# Side-chain swaps in a minibinder for FlgN

The target is FlgN, a flagellar biosynthesis protein from Hafniaceae, and the sequence used may cover just one domain. The site is a long, mostly helical surface that mixes hydrophobic and polar side chains. The binder has 63 residues and three helices.

Target sequence: MTTPAQKVNTLIQDIVSDRKIYIELIGQLEKQRAYIIARNADDLSTLNHELVENYQRLTESAQKRHDILQSLGVAGGRKGITDLFARLPEQHQPKINALWADLEQQARRCKEINERNGVMLNMQQDIVNNLINVAQPEAYLYQEG

Starting binder: MRELTEDERELLRLYLAYLEARRAANRVGKRAEEVGIDEGKFLRSPDPEADERQIERIKEALR

Predicted complex (target, then binder):
């Protein structure tokens, strides 16, 4: 039987762990950019497999966090974090709130780098469509060249 | 119609690798949304059906 205090401790440990995963992802996304520039499709494919596994880890961790928050009587998302942390002793609140804010900052960094890499590849969309059309007459009929 | 050069084929392989990763990330983001997890939202593709069509077109062009 897990006590509320044990649930809060698990939640905090999971936030610290998630921060580390975001830091790893940021490094992987910088490698992704490097492989795109180098046109290294094989290494990119291997890296992307690892990157998606880390996205899965973060989602599973977020699901666990959601469930812990609901079992503690608060909403399962950001509002639940805010409400839960406001219930904790005031002497602990600044540190705990800073921990959550830092996690959110790492997630924003991760999102920004991911979007930047996507923009870089999307700039090649017209070239890619032309290559497809040149290679296959049937594809030509389904897409503007 | 012409045969693609090796450089052109490598560009298609690069784009394919990226799109396959985006498809996999979209599945992760979709599952996160189904359970109410905001953290997965940025993983969603703006048009997953278009991504799937493009993946298949690239695979066919590389055959």
């Amino acid at each position: 039987m897990t006590t509320p205090a044990q649930k809060v401790n698990t939640l905090i440990q999971d936030i610290v762990s998630d921060r580390k995963i975001y830091i790893e992802l940021i490094g992987q996304l910088e490698k992704q950019r490097a492989y795109i520039i180098a046109r290294n499709a094989d290494d990119l494919s291997t890296l992307n497999h690892e990157l998606v596994e880390n996205y899965q880890r973060l989602t599973e961790s977020a699901q666990k966090r959601h469930d812990i928050l609901q079992s503690l009587g608060v909403a399962g998302g950001r509002k639940g974090i805010t409400d839960l942390f406001a219930r904790l002793p005031e002497q602990h609140q600044p540190k705990i709130n800073a921990l959550w804010a830092d996690l959110e900052q790492q997630a924003r960094r991760c999102k920004e780098i991911n979007e930047r890499n996507g923009v870089m590849l999307n700039m090649q969309q017209d070239i890619v469509n032309n290559l497809i059309n040149v290679a296959q007459p049937e594809a030509y009929l389904y897409q503007e060249g | 119609m012409r045969e693609l050069t090796e450089d052109e084929r490598e560009l298609l392989r690069l784009y394919l690798a990226y799109l396959e990763a985006r498809r996999a990330a979209n599945r992760v983001g979709k599952r996160a949304e189904e359970v109410g997890i905001d953290e997965g939202k940025f993983l969603r593709s703006p048009d997953p059906e278009a991504d799937e069509r493009q993946i298949e077109r690239i695979k066919e062009a590389l055959r």

All structures and binding outcomes here are computed, and none has been measured. Each candidate carries one or two swaps in the binder and is compared with the parent, the best design up to that point.

## Candidate 1: V28I

Q: Is V28I predicted to improve on the parent?

A: Yes, and it becomes the new parent. In the binder's first helix, valine and isoleucine both rest against target Y55, Q56 and T59. The extra carbon probably fills this patch better while keeping the branch near the backbone. Binder Y18 and F42 also shift their packing, picking up target Q32 and C110, respectively.

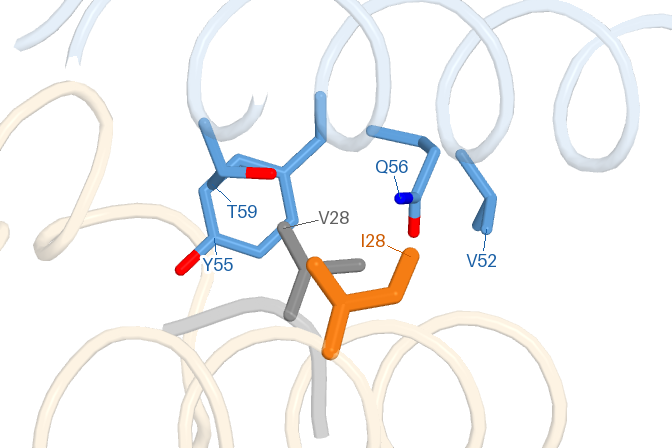
V28I beside target V52, Y55, Q56 and T59, with the old side chain gray, the new one orange and target residues blue. These views use one predicted model apiece and draw its polar contacts as dashes; only those that persist from model to model count as bonds in the text.

## Candidate 2: I28L

Q: Does I28L give a stronger, weaker or unchanged binder in the prediction?

A: A weaker one, so isoleucine stays. Leucine keeps target Y55 and Q56 but loses T59, as does nearby binder A32. The two side chains are the same size, which suggests that shape matters: valine and isoleucine branch at the beta carbon, and both reach T59.

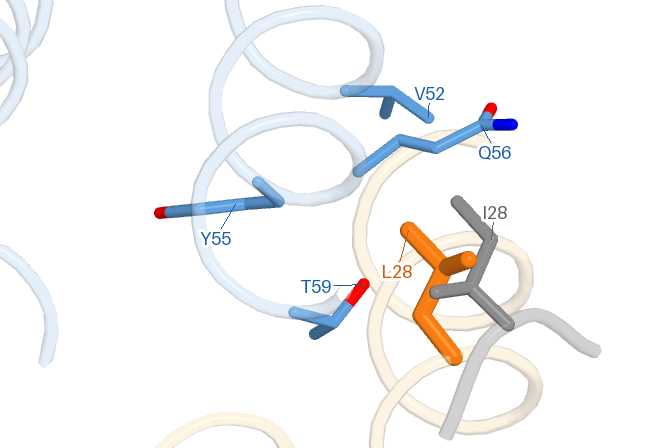
I28L with target V52, Y55, Q56 and T59.

## Candidate 3: L14M and V35F

Q: Could L14M with V35F boost binding?

A: No, predicted binding stays about level, and neither is kept. Both sit in helix 1. Methionine retains leucine's contacts with target I36, R39, A41 and L44 and adds L121. Phenylalanine leans on target Q63, which valine only grazes. The added packing brings no evident net benefit.

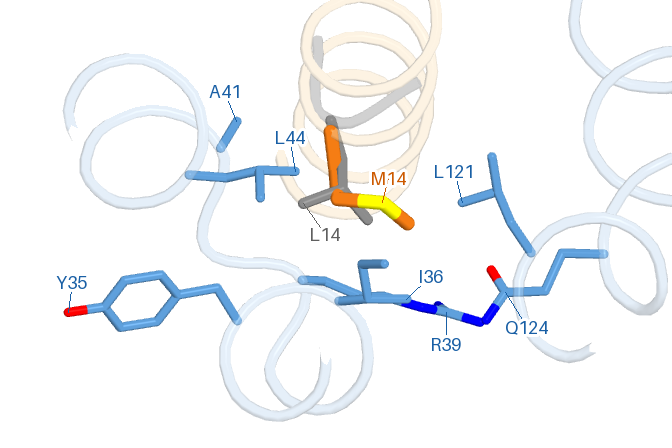
L14M with target I36, R39, A41, L44 and L121.

## Candidate 4: E10F

Q: How does E10F alter modelled recognition of the target?

A: Recognition worsens sharply, and the swap is dropped. Glutamate in helix 1 hydrogen-bonds to the backbone of target A41. Phenylalanine cannot do so and merely brushes target R39. Binder R2 also loses its backbone hydrogen bond to target V134. An acid probably suits this polar edge better than an oily ring.

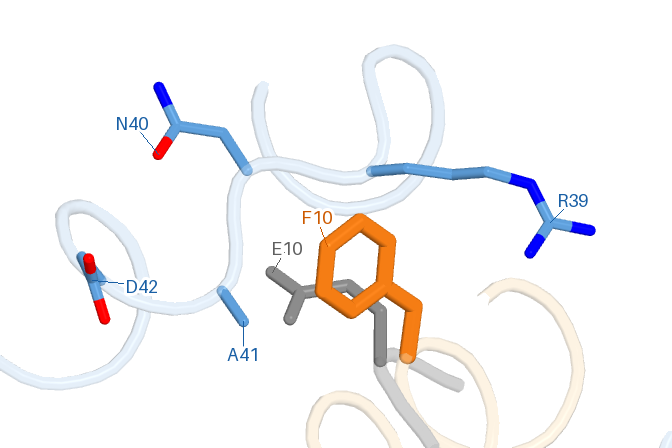
E10F with target R39, N40, A41 and D42.

## Candidate 5: M1Q and L4F

Q: What happens to predicted affinity with M1Q and L4F?

A: It holds roughly steady, and the parent stays. In the binder's opening loop, methionine lies against target A135, whereas glutamine only skims A135, Q136 and P137. Phenylalanine takes over leucine's contacts with target L131 and A135. Binder R2 lets go of target V134, but binder L12 gains target I132, so small changes may cancel.

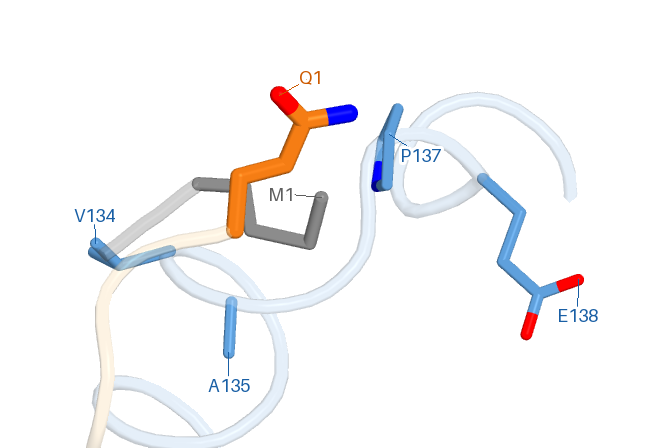
M1Q with target V134, A135, P137 and E138.

## Candidate 6: L4W

Q: Is L4W expected to bind better than the parent?

A: No, it is a step backward. Tryptophan touches the same target L131 and A135 as leucine, but binder R2 loses target V134 and binder L12 loses target L131. Phenylalanine was tolerated alongside M1Q, so the larger double ring may be too much for this spot.

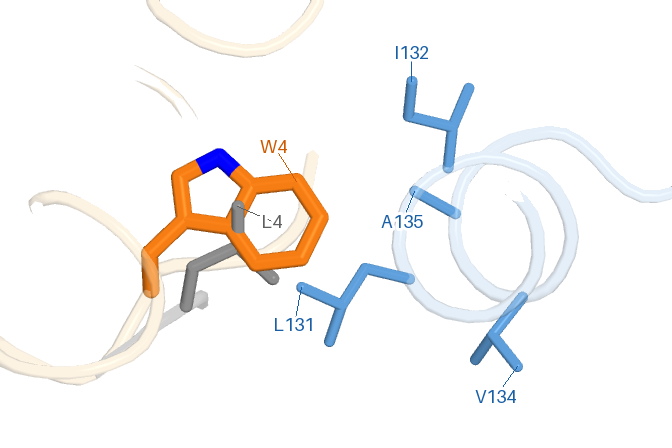
L4W with target L131, I132, V134 and A135.

## Candidate 7: A24L

Q: Is A24L predicted to be a stronger binder, a weaker one or no different?

A: Weaker, so alanine stays. Both side chains meet target V52 from helix 1, and leucine finds no further partner. The contacts do not explain the decline.

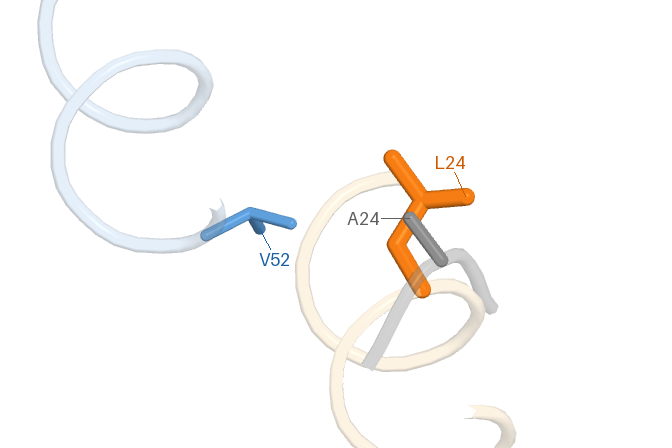
A24L with target V52.

## Candidate 8: R44W

Q: Could R44W strengthen binding?

A: No, it is predicted to reduce it. Arginine, in the loop after helix 2, lightly touches target Y55, while tryptophan finds no lasting partner. Binder A32 and E39 lose their packing against target T59 and A62, so the cost may be indirect.

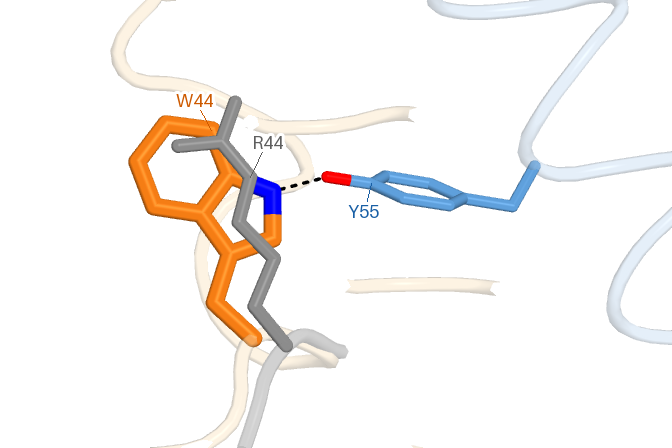
R44W with target Y55.

## Candidate 9: A24R and Q54S

Q: How do A24R and Q54S alter predicted recognition?

A: It is essentially unchanged, and neither is kept. Arginine keeps alanine's contact with target V52 and adds packing and a hydrogen bond to target H49. In helix 3, the shorter serine gives up glutamine's hydrogen bond to target N129. A gain may offset a loss, though the pair cannot separate them.

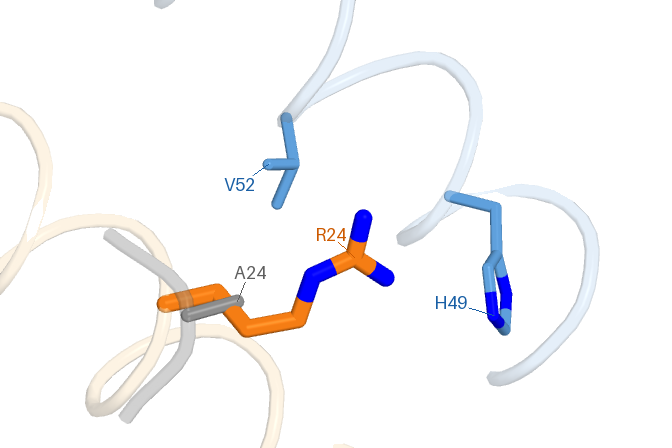
A24R with target H49 and V52.

## Candidate 10: L43Y

Q: How does predicted affinity respond to L43Y?

A: It falls, so leucine stays. From helix 2, leucine contacts target L51 and Y55. Tyrosine keeps Y55 and hydrogen-bonds to target T59, but loses L51. Binder A32, E39 and F42 each shed packing too, suggesting that the ring unsettles its surroundings more than the hydrogen bond repays.

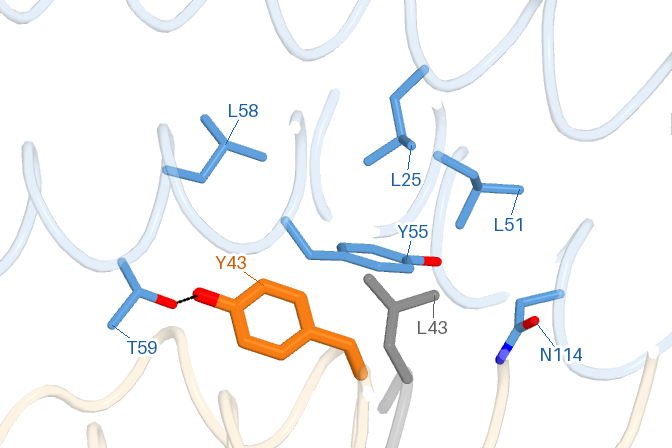
L43Y with target L51, Y55 and T59.

## Candidate 11: E8D

Q: Does E8D improve on the parent in the prediction?

A: No, it is a large step backward. Both acids touch target L131 from early in helix 1, but the backbone hydrogen bond between binder R2 and target V134 disappears, along with some distant packing. Aspartate is shorter and less favorable in helices, which may disturb this end of the binder. The contacts alone do not explain so large a drop.

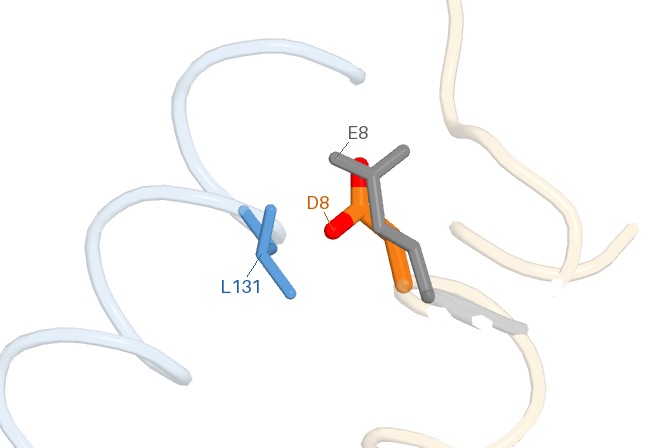
E8D with target L131.

## Candidate 12: Y15N

Q: Where does the prediction place Y15N: stronger, weaker or unchanged?

A: Stronger, and it becomes the parent. In helix 1, tyrosine lies against target L121, Q124 and V128 and hydrogen-bonds to the L121 backbone. Asparagine keeps the L121 and V128 packing and instead hydrogen-bonds to target Q124 and Q125. Binder Q54 also bonds to Q125. A compact amide, able to donate and accept hydrogen bonds, appears to suit these glutamines.

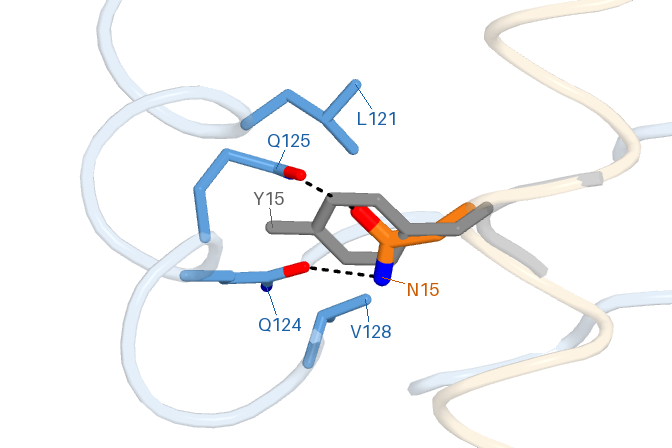
Y15N with target L121, Q124, Q125 and V128.

## Candidate 13: L14V and A21G

Q: Could L14V with A21G boost binding?

A: Yes, predicted binding rises, and both are carried forward. Valine keeps target I36, R39 and A41 but gives up L44, and glycine only grazes target N48, where alanine was seated. Binder D7 and F42 gain hydrogen bonds involving backbone atoms with target R39 and N114, respectively, while binder E10 loses its bond to target A41. Trimming helix 1 may let it settle differently, but neither swap can be credited alone.

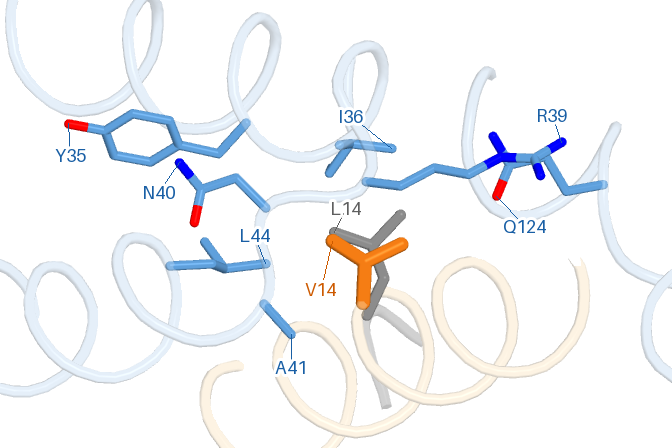
L14V with target I36, R39, A41 and L44.

## Candidate 14: I37L

Q: How does I37L affect modelled recognition?

A: It stays about the same, and isoleucine is retained. From the loop after helix 1, either side chain covers target A62, Q63 and H66. This patch seems less particular about branching than the one facing binder position 28.

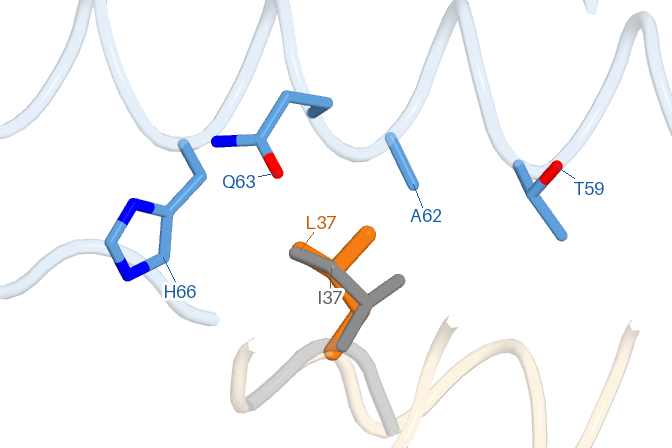
I37L with target A62, Q63 and H66.

## Candidate 15: F42W and E60R

Q: What do F42W and E60R do to predicted affinity?

A: It holds about steady, and neither is adopted. In helix 2, tryptophan keeps phenylalanine's contacts with target Y55, C110 and K111, but packing replaces the backbone hydrogen bond with target N114. In helix 3, glutamate has packing and a backbone hydrogen bond with target Q136, which arginine hardly reaches. The larger ring seems to fit, although opposing effects could be hidden.

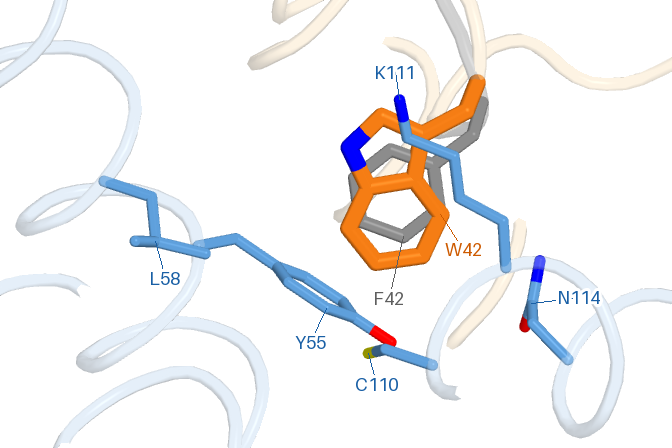
F42W with target Y55, C110, K111 and N114.

## Candidate 16: E39N

Q: Is E39N a predicted improvement over the parent?

A: No, it is a step backward. Glutamate in helix 2 rests on target A62 and forms a salt bridge with target R65. The shorter, neutral asparagine trades both for a hydrogen bond to target T59, probably a poor substitute for the charge pair.

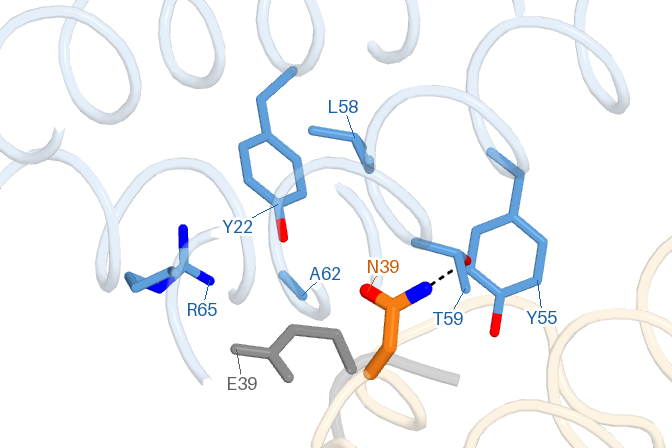
E39N with target T59, A62 and R65.

## Candidate 17: V14Y

Q: Is V14Y expected to make the binder stronger, weaker or no different?

A: Much weaker, so valine stays. Tyrosine keeps target I36, R39 and A41, adds L44 and Q124, and hydrogen-bonds to Q124. Binder E10 regains its bond to target A41, while binder D7 loses its bond to target R39. Valine, leucine and methionine all appear tolerated here, so a rigid ring may disturb the seating of the helix despite touching more.

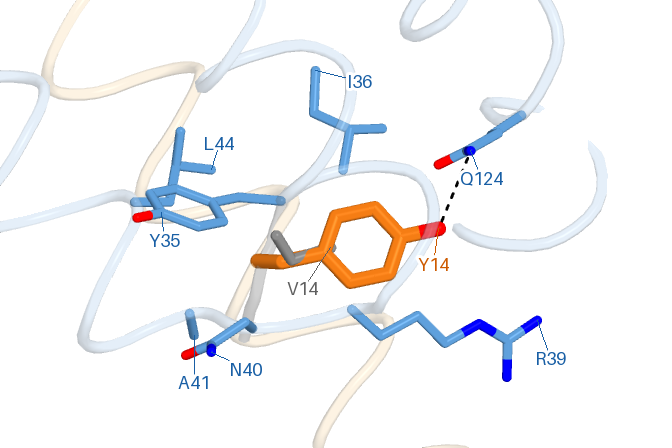
V14Y with target I36, R39, A41, L44 and Q124.

## The resulting design

The best design is candidate 13, carrying L14V, Y15N, A21G and V28I. It is predicted to bind far better than the starting binder, and its interface is modelled with confidence.

Final binder: MRELTEDERELLRVNLAYLEGRRAANRIGKRAEEVGIDEGKFLRSPDPEADERQIERIKEALR

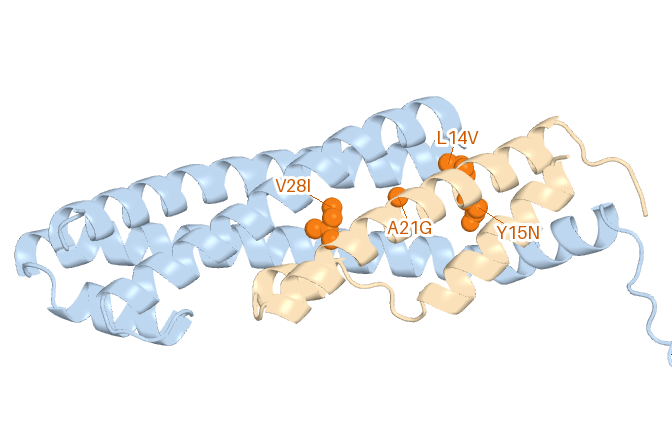
The whole final complex, with the target pale blue, the binder pale orange and side chains that differ from the start as orange spheres.

## What this target wants from a binder

Along helix 1, the predictions favor isoleucine at binder position 28, against target V52, Y55 and T59, and asparagine at 15, facing target Q124 and Q125. They favor valine at 14, beside target I36, R39 and A41, together with glycine at 21.

They also favor keeping glutamate at binder positions 8, 10 and 39, the last paired with target R65. Leucine suits binder position 4 against target L131 and A135, and position 43 against target Y55. Either isoleucine or leucine serves at binder position 37, and an aromatic ring fits at 42. Helix 3 completes the modelled interface, with binder Q54 and R57 hydrogen-bonding to target N129 and binder I58 covering target V128 and I132.

The predictions disfavor tryptophan at binder positions 4 and 44, phenylalanine at 10, tyrosine at 14 and 43, leucine at 24 and 28, aspartate at 8 and asparagine at 39. Overall, they favor matched shape and well-placed polar groups over added bulk.